A phenylalanine in a loop offers the only aromatic ring at this site on DNA-3-methyladenine glycosylase, a bacterial DNA repair enzyme. The rest of the site includes arginines, glutamines and several aliphatic side chains. The binder is a helical miniprotein of 65 residues.

Target sequence: MPEETSKQWEAAERVSGDPFREWYSKEIWGQRATDDDALFEVMSLQVFQAGLTWRMVLSRRDSFRAAFADWKIDAVAAMGPPDIERLREDPGIIRNRQKIQAVITNAGIVQGLRSEHGGFCDWFYETLPGTDYPSLLKELRATFKFMGPEISRMWLMASGRITREEGDKYDPAG

Starting binder: SELAALAELLALDEEALEAFLRENGYASVRDYVRRNPHAFDPFEENEDEWTEETREAYEVYRAMQ

Co-folded model of the target and the binder:
């Protein structure tokens, strides 16, 4: 596991001078998402982080926002083959076809959840049962593309859906 | 090659991959693979959508484990 992945939660004062890590530490980590698009952005950035480092993904936050229509769920879900080819040529993002396809597919899945449950946040925080990582992981893997154990653990902690203490029980680095 | 395979999976060109490995303290591609055995577990859930290039790269990666 890259060291950067295991330290996504570093306190803002320890990462002062890096505005993206500062933003993440102060405004995102451990806090309930402010809206459905914000929850979707963090989920999608975790997908892009797989195998890389969180610093690498966070440093590209603005490029990702520009490329993926500010992570507006409906806009991402509407993307198709011409958009995928454009995204694969965008030097500002991680240009992996499988990850790009996964987040587009996930946007469509989120649209269904919003329609069925009144909102992505409503489903994620209120309908999805339990607070234990193994049970939540099972549901996330059944629901979304590309949500492996580690990025799901990070997303659940980052979004405040589980505590850091719960997530740390399952840290493969111990 | 092993470098090319990891570059394909991470979506980096080889120069960027070498910089990534150096900046993050990996001695080699095999060092990265040894220290990150689960990095590409999510790829297995989407195998039906792989290009031939991705499939070949993943086979090289699995052989390094």
């Amino acid at each position: 596991m890259p060291e950067e992945t295991s330290k996504q939660w570093e306190a803002a004062e320890r990462v002062s001078g890096d505005p993206f890590r500062e933003w993440y530490s102060k405004e995102i980590w451990g806090q309930r998402a402010t809206d459905d698009d914000a929850l979707f952005e963090v989920m999608s950035l975790q997908v892009f982080q797989a195998g890389l480092t969180w610093r690498m993904v966070l440093s590209r936050r603005d490029s990702f926002r520009a490329a993926f229509a500010d992570w507006k769920i409906d806009a991402v879900a509407a993307m198709g083959p011409p958009d995928i080819e454009r995204l694969r040529e965008d030097p500002g993002i991680i240009r992996n076809r499988q990850k790009i396809q996964a987040v587009i597919t996930n946007a469509g899945i989120v649209q269904g959840l919003r329609s069925e449950h009144g909102g992505f946040c409503d489903w994620f925080y209120e309908t999805l049962p339990g607070t234990d990582y193994p049970s939540l992981l099972k549901e996330l893997r059944a629901t979304f593309k590309f949500m492996g154990p580690e990025i799901s653990r990070m997303w659940l902690m980052a979004s405040g859906r589980i505590t850091r203490e719960e997530g740390d029980k399952y840290d493969p680095a111990g | 090659s092993e470098l090319a395979a990891l570059a394909e999976l991470l979506a980096l060109d080889e120069e960027a991959l070498e910089a990534f490995l150096r900046e993050n303290g990996y001695a080699s591609v095999r060092d990265y693979v040894r220290r990150n055995p689960h990095a590409f577990d999510p790829f297995e859930e989407n195998e039906d959508e792989w290009t031939e290039e991705t499939r070949e790269a993943y086979e090289v990666y699995r052989a390094m484990q």

All structures and binding effects here are calculated estimates, which only experiments could confirm. Mutations are always in the binder, and each mutant is built on and compared with the baseline, the best design so far.

Q: The starting binder has no reliable placement on the target, so neither A16 in helix 2 nor N46 in helix 4 has assignable contacts. Is the A16E/N46M mutant predicted to bind at least as well?

A: Yes, it surpasses the start and becomes the baseline. M46 lies against target Q98, Q101, A102 and F146, while E16 grazes target R95. A flexible, nonpolar methionine probably fills that patch better than a short, polar asparagine, though either mutation could be responsible.

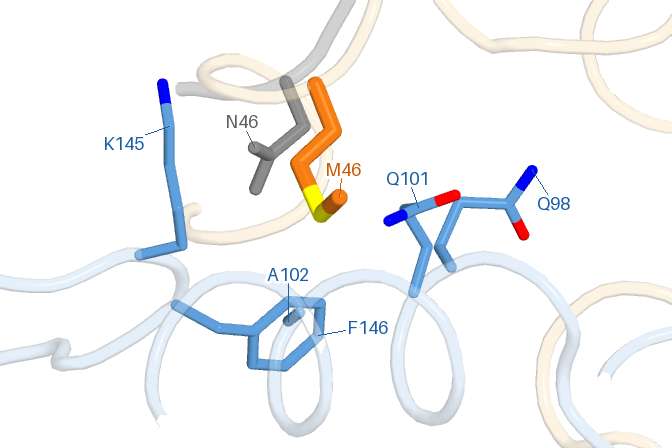
N46M with target Q98, Q101, A102 and F146, showing the old side chain in gray, the new one in orange and the target's residues in blue. Throughout, dashed lines are the polar contacts of just the one model drawn; the description keeps to bonds found in a majority of the models.

Q: Binder A39, in helix 4, just brushes target G51. Does A39L reduce predicted affinity?

A: Yes, it reduces it, and the binder can no longer be placed with confidence. There may be too little room for leucine beside this target loop.

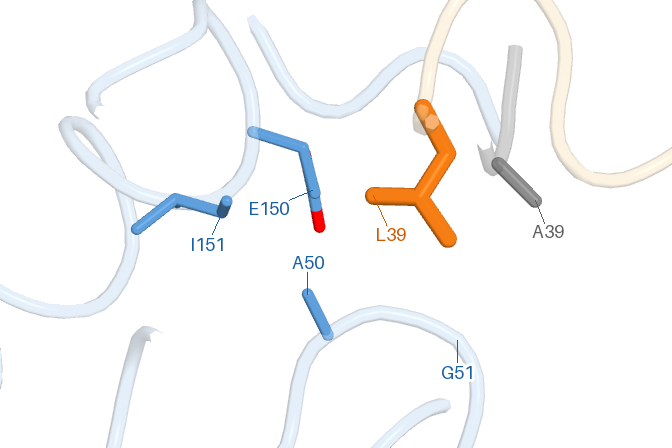
A39L beside target A50, G51, E150 and I151.

Q: Binder E16 grazes target R95, and M46 covers the patch around target F146. If we introduce E16Y and M46T, should we expect improvement?

A: No, expect a decline. No dependable binding arrangement emerges. Threonine is probably too short to replace methionine, but the lost charge at position 16 could also matter.

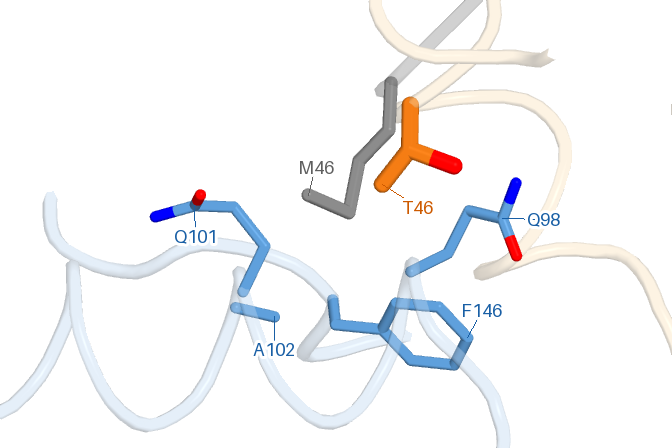
M46T with target Q98, Q101, A102 and F146.

Q: The backbone of binder L9, in helix 1, hydrogen-bonds to target N96, while F43 in helix 4 rests on target N96, Q98 and F146. Does L9K/F43Y represent an improvement in modelled binding?

A: No, a large regression, with the binder's position left uncertain. Lysine brings positive charge toward an arginine-rich surface, and tyrosine adds a hydroxyl that needs space and a partner. Either could be costly.

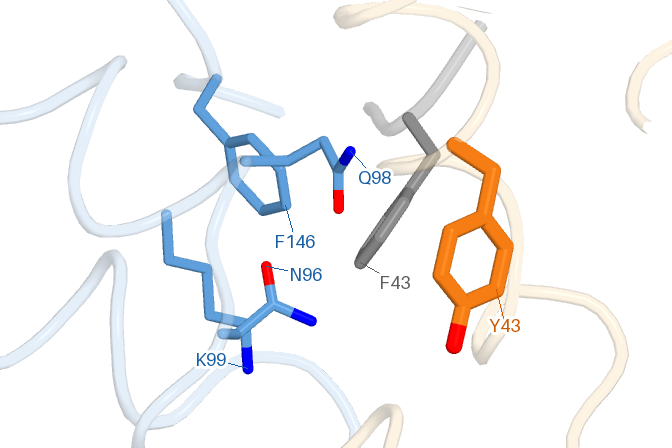
F43Y, superimposed on the baseline's pose, with target N96, Q98, K99 and F146.

Q: Binder A11, in the loop after helix 1, sits against target R95 and N96, and F43 meets target N96, Q98 and F146. Would A11L with F43D be a gain or a loss?

A: A heavy predicted loss. The complex is too uncertain to read contacts from. Aspartate would put a charge against the target's aromatic ring, and leucine may crowd the target loop.

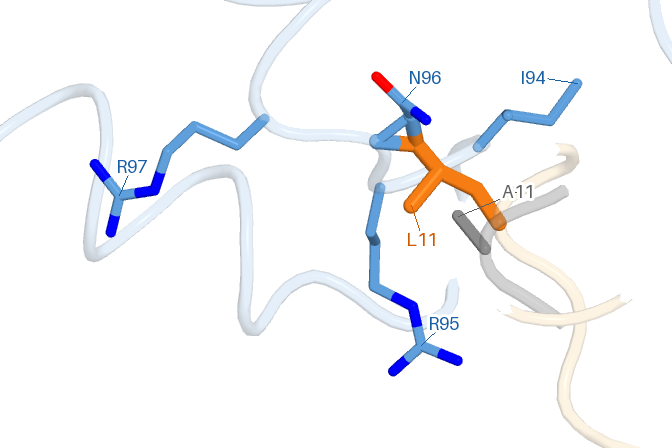
A11L near target I94, R95, N96 and R97.

Q: Binder E45, in helix 4, forms a salt bridge with target R141, and the binder's loop residue W50 leans on target Q98. Is E45L/W50Y an upgrade over the baseline?

A: No, it is a predicted downgrade, without a trustworthy pose. Leucine cannot keep the salt bridge, and tyrosine offers less packing surface than tryptophan, so both may contribute.

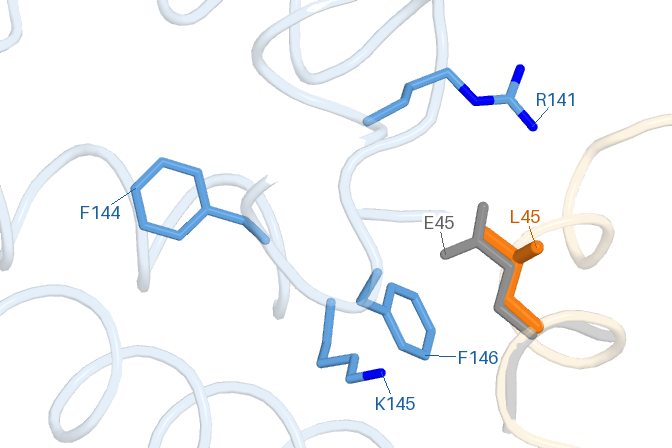
E45L with target R141, K145 and F146.

Q: Binder E16 and T54, the latter in helix 5, make only glancing contact with target R95 and Q98, respectively. Does E16Y/T54Y at least match the baseline?

A: No, it is predicted to fall far short. With no clear placement, the cause stays open, though two bulky rings may fit poorly along these polar edges.

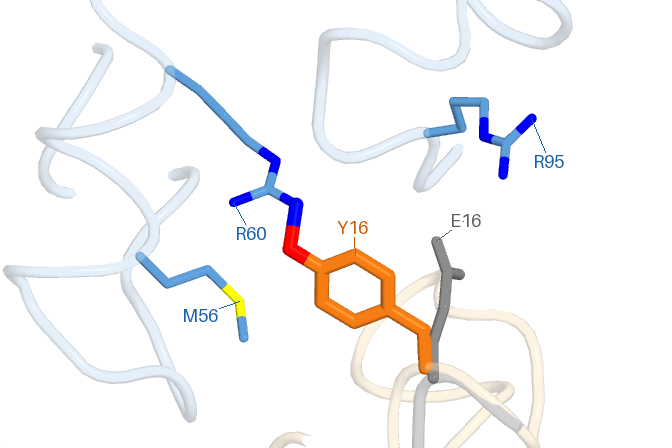
E16Y with target M56, R60 and R95.

Q: Binder L10, in helix 1, nestles against target G51 and L52, while F43 contacts target N96, Q98 and F146. Does L10Q/F43V lower computed affinity?

A: Yes, sharply, and the model finds no convincing fit. Glutamine makes a nonpolar contact polar, while valine shrinks another. This pair alone cannot tell us which matters.

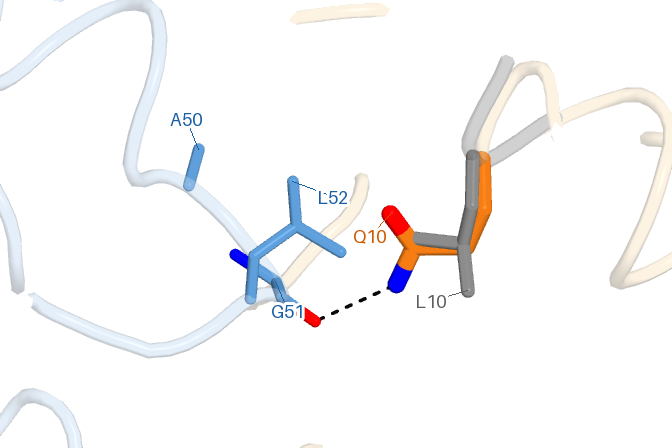
L10Q beside target A50, G51 and L52.

Q: The binder's loop residue L12 lies on target M56, and E16 lightly touches target R95. Should we expect L12D with E16D to improve binding?

A: No, expect it to weaken. The new contacts are uncertain. Aspartate is plausibly a poor neighbour for methionine, and at position 16 it keeps the charge but shortens the reach.

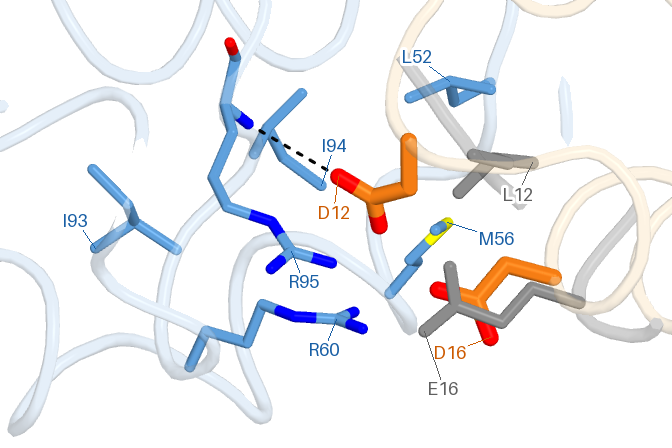
L12D and E16D with target L52, M56, R60 and R95.

Q: Binder L9 bonds through its backbone to target N96, while E49 in helix 4 skims target R97, Q98 and Q101. Does L9E/E49I improve predicted binding?

A: No, it is a major regression, with no reliable pose. Glutamate could make the same backbone bond, so the contacts do not readily explain the result.

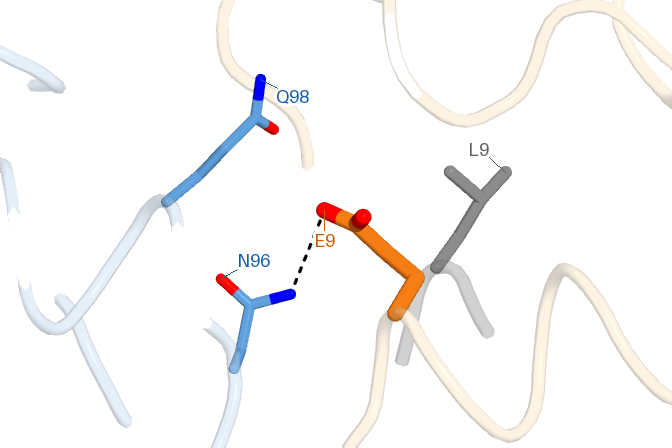
L9E near target N96 and Q98.

Q: Binder F20, in helix 2, presses on target L52, T53 and M56, and W50 rests on target Q98. Would F20Y with W50L be a gain or a loss?

A: A large loss in the prediction, which no longer settles on a binding position. The added hydroxyl may suit the mostly nonpolar patch poorly, and leucine may cover less of target Q98.

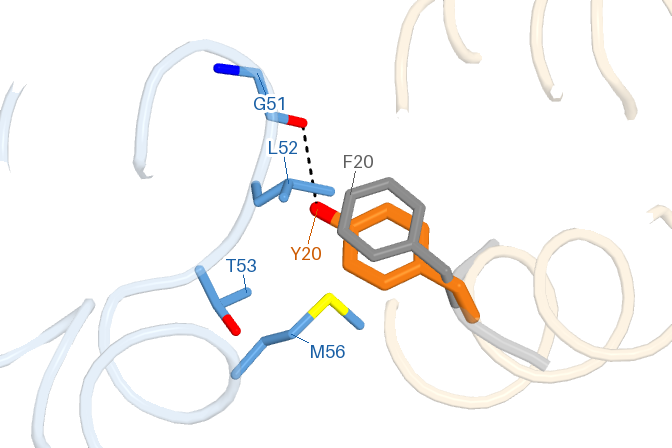
F20Y with target G51, L52, T53 and M56.

Q: Binder N24, in helix 2, scarcely reaches target T53. Is N24I an upgrade?

A: No, it is a steep computed downgrade, and the placement becomes doubtful. So slight a contact does not explain this. The branched isoleucine might disturb the binder's own helix.

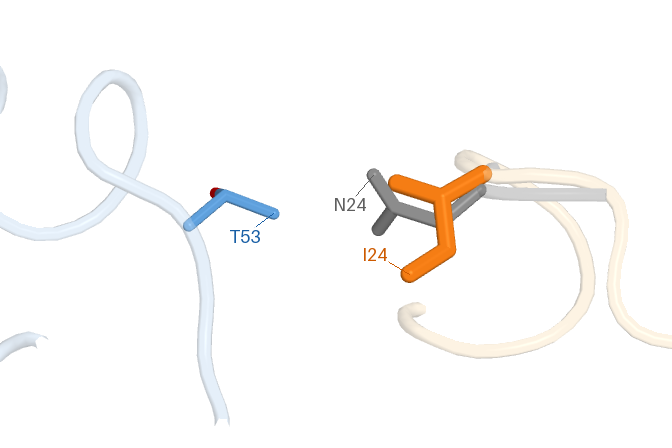
N24I, overlaid on the baseline's pose, beside target T53.

Q: Binder P42, in helix 4, sits against target F146. We need a binder at least as good as the baseline, so does P42I clear that bar?

A: No, its predicted binding falls short. I42 touches target F146 and G148, and binder T54 gains a hydrogen bond to target Q98. Those additions do not account for a decline, so perhaps proline's rigidity helps shape this part of the binder.

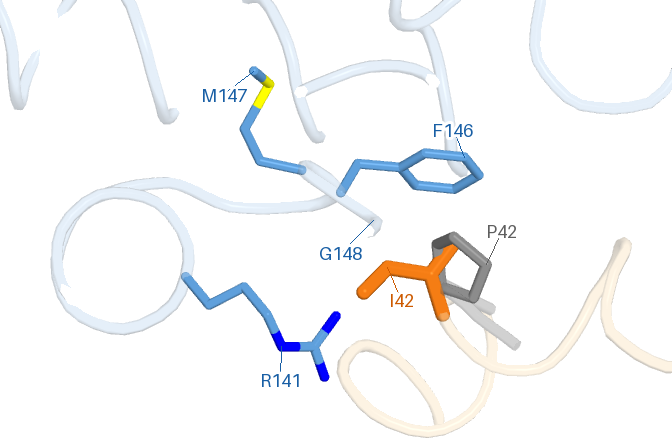
P42I with target R141, F146, M147 and G148.

Q: Binder A11 meets target R95 and N96, while F20 meets target L52, T53 and M56. Does A11R/F20Y reduce expected affinity?

A: Yes, greatly, leaving no credible bound arrangement. A new arginine beside target R95 could bring both crowding and repulsion. F20Y again has a partner mutation, so its own effect is unknown.

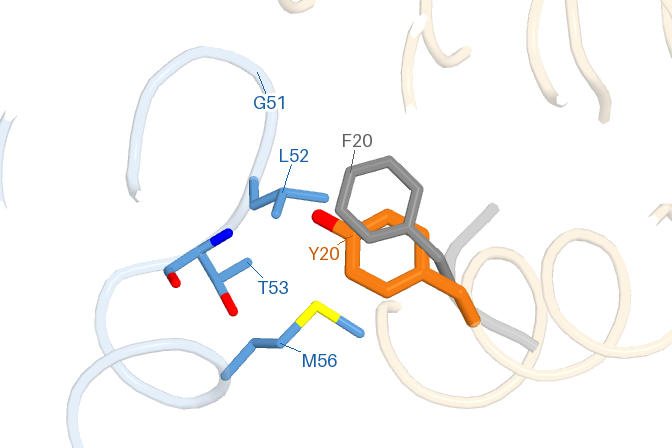
F20Y shown against target L52, T53 and M56.

Q: Binder E16 brushes target R95, and one helical turn away F20 covers target L52, T53 and M56. If we introduce E16Y and F20M, should the binder improve?

A: No, expect a severe decline. The pose is unresolved. Methionine stays nonpolar but lacks the flat ring, while tyrosine removes a negative charge near target arginines. Either may hurt.

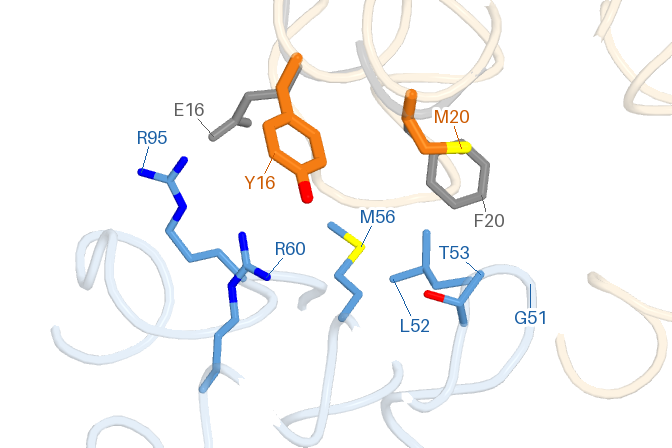
F20M and E16Y, placed on the baseline's pose, with target L52, T53, M56, R60 and R95.

Q: Binder M46 spans target Q98, Q101, A102 and F146. Does M46L represent an improvement?

A: No, modelled binding regresses, and the binder loses its well-defined position. Since leucine is also nonpolar, this patch seems to prefer the reach and flexibility of unbranched methionine.

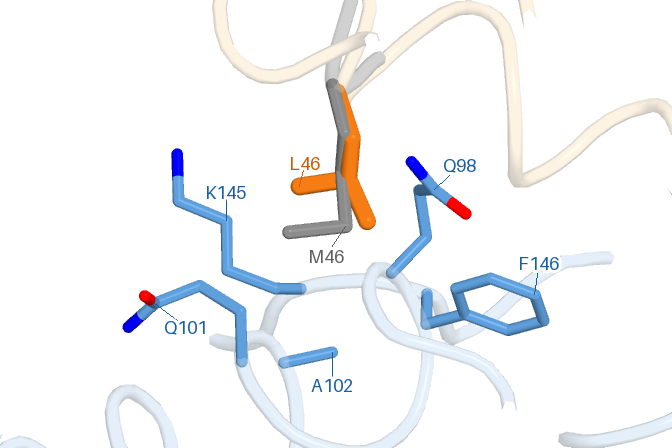
M46L among target Q98, Q101, A102 and F146.

Q: Binder A11 lies against R95 and N96 of the target loop. Would A11G be a gain or a loss?

A: A large predicted gain, and this mutant becomes the baseline. G11 makes a backbone-to-backbone hydrogen bond with target R95. Salt bridges also appear from binder E8 to target R88 and from binder E16 to target R60. Glycine has no side chain and allows unusual backbone angles, which probably lets the loops draw together. That would also fit the losses in the mutants carrying leucine or arginine here.

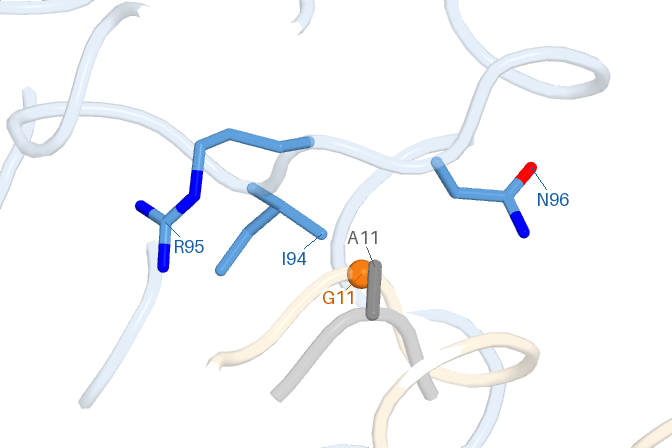
A11G beside target I94, R95 and N96.

Q: In this baseline, the binder's loop residue D13 only grazes target R95, and F43 rests on target Q98 and F146. Is D13Y/F43V an upgrade?

A: Yes, it is a predicted upgrade, and both mutations are kept. Y13 lies against target P91 and R95, plausibly because an aromatic face suits proline's ring and arginine's flat end. V43 still touches target Q98 and F146. Neither mutation can take sole credit, but the tolerance for valine suggests that L10Q drove the earlier L10Q/F43V loss, albeit on a different baseline.

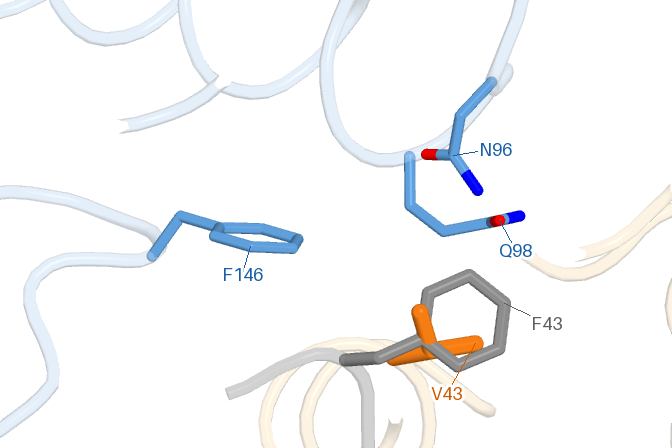
F43V with target N96, Q98 and F146.

The best design overall carries A11G, D13Y, A16E, F43V and N46M. Its interface is confidently modelled, and it is predicted to bind far better than the start.

Final binder: SELAALAELLGLYEEELEAFLRENGYASVRDYVRRNPHAFDPVEEMEDEWTEETREAYEVYRAMQ

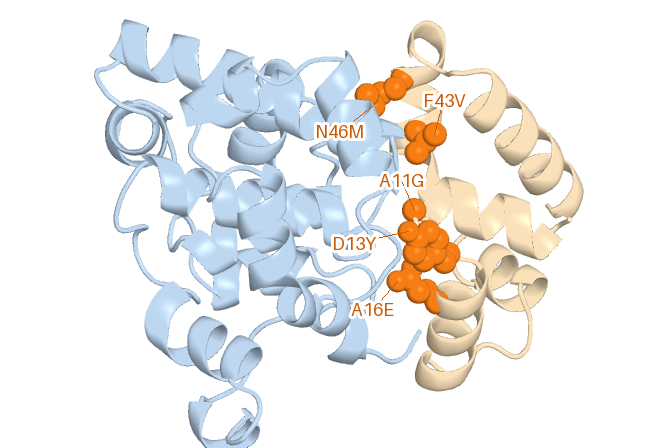
The whole final complex, with the target in pale blue, the binder in pale orange and the side chains that differ from the start as orange spheres.

The predictions favor a binder that covers two patches with nonpolar side chains. Around target F146 and Q98, these are binder P42, V43, M46 and W50. Single mutations support methionine over leucine at 46 and proline over isoleucine at 42, while 43 need not be aromatic. Around target G51, L52 and M56, binder L10 and F20 supply the packing, and binder Y32 hydrogen-bonds to the backbone of target G51.

At target R95 and N96, the models favor close backbone contact through binder L9 and G11, with Y13 packed alongside. Glycine at 11 is the clearest individual gain. Binder glutamates complement the target's arginines: E8 and E53 pair with R88, E16 with R60 and R95, and E45 with R141.

The predictions argue against leucine at binder position 39 and isoleucine at 24. Less firmly, since the evidence comes from paired mutations, they also disfavor bulk at 11, polar or charged replacements on the nonpolar patches, and giving up the glutamates at 16 and 45.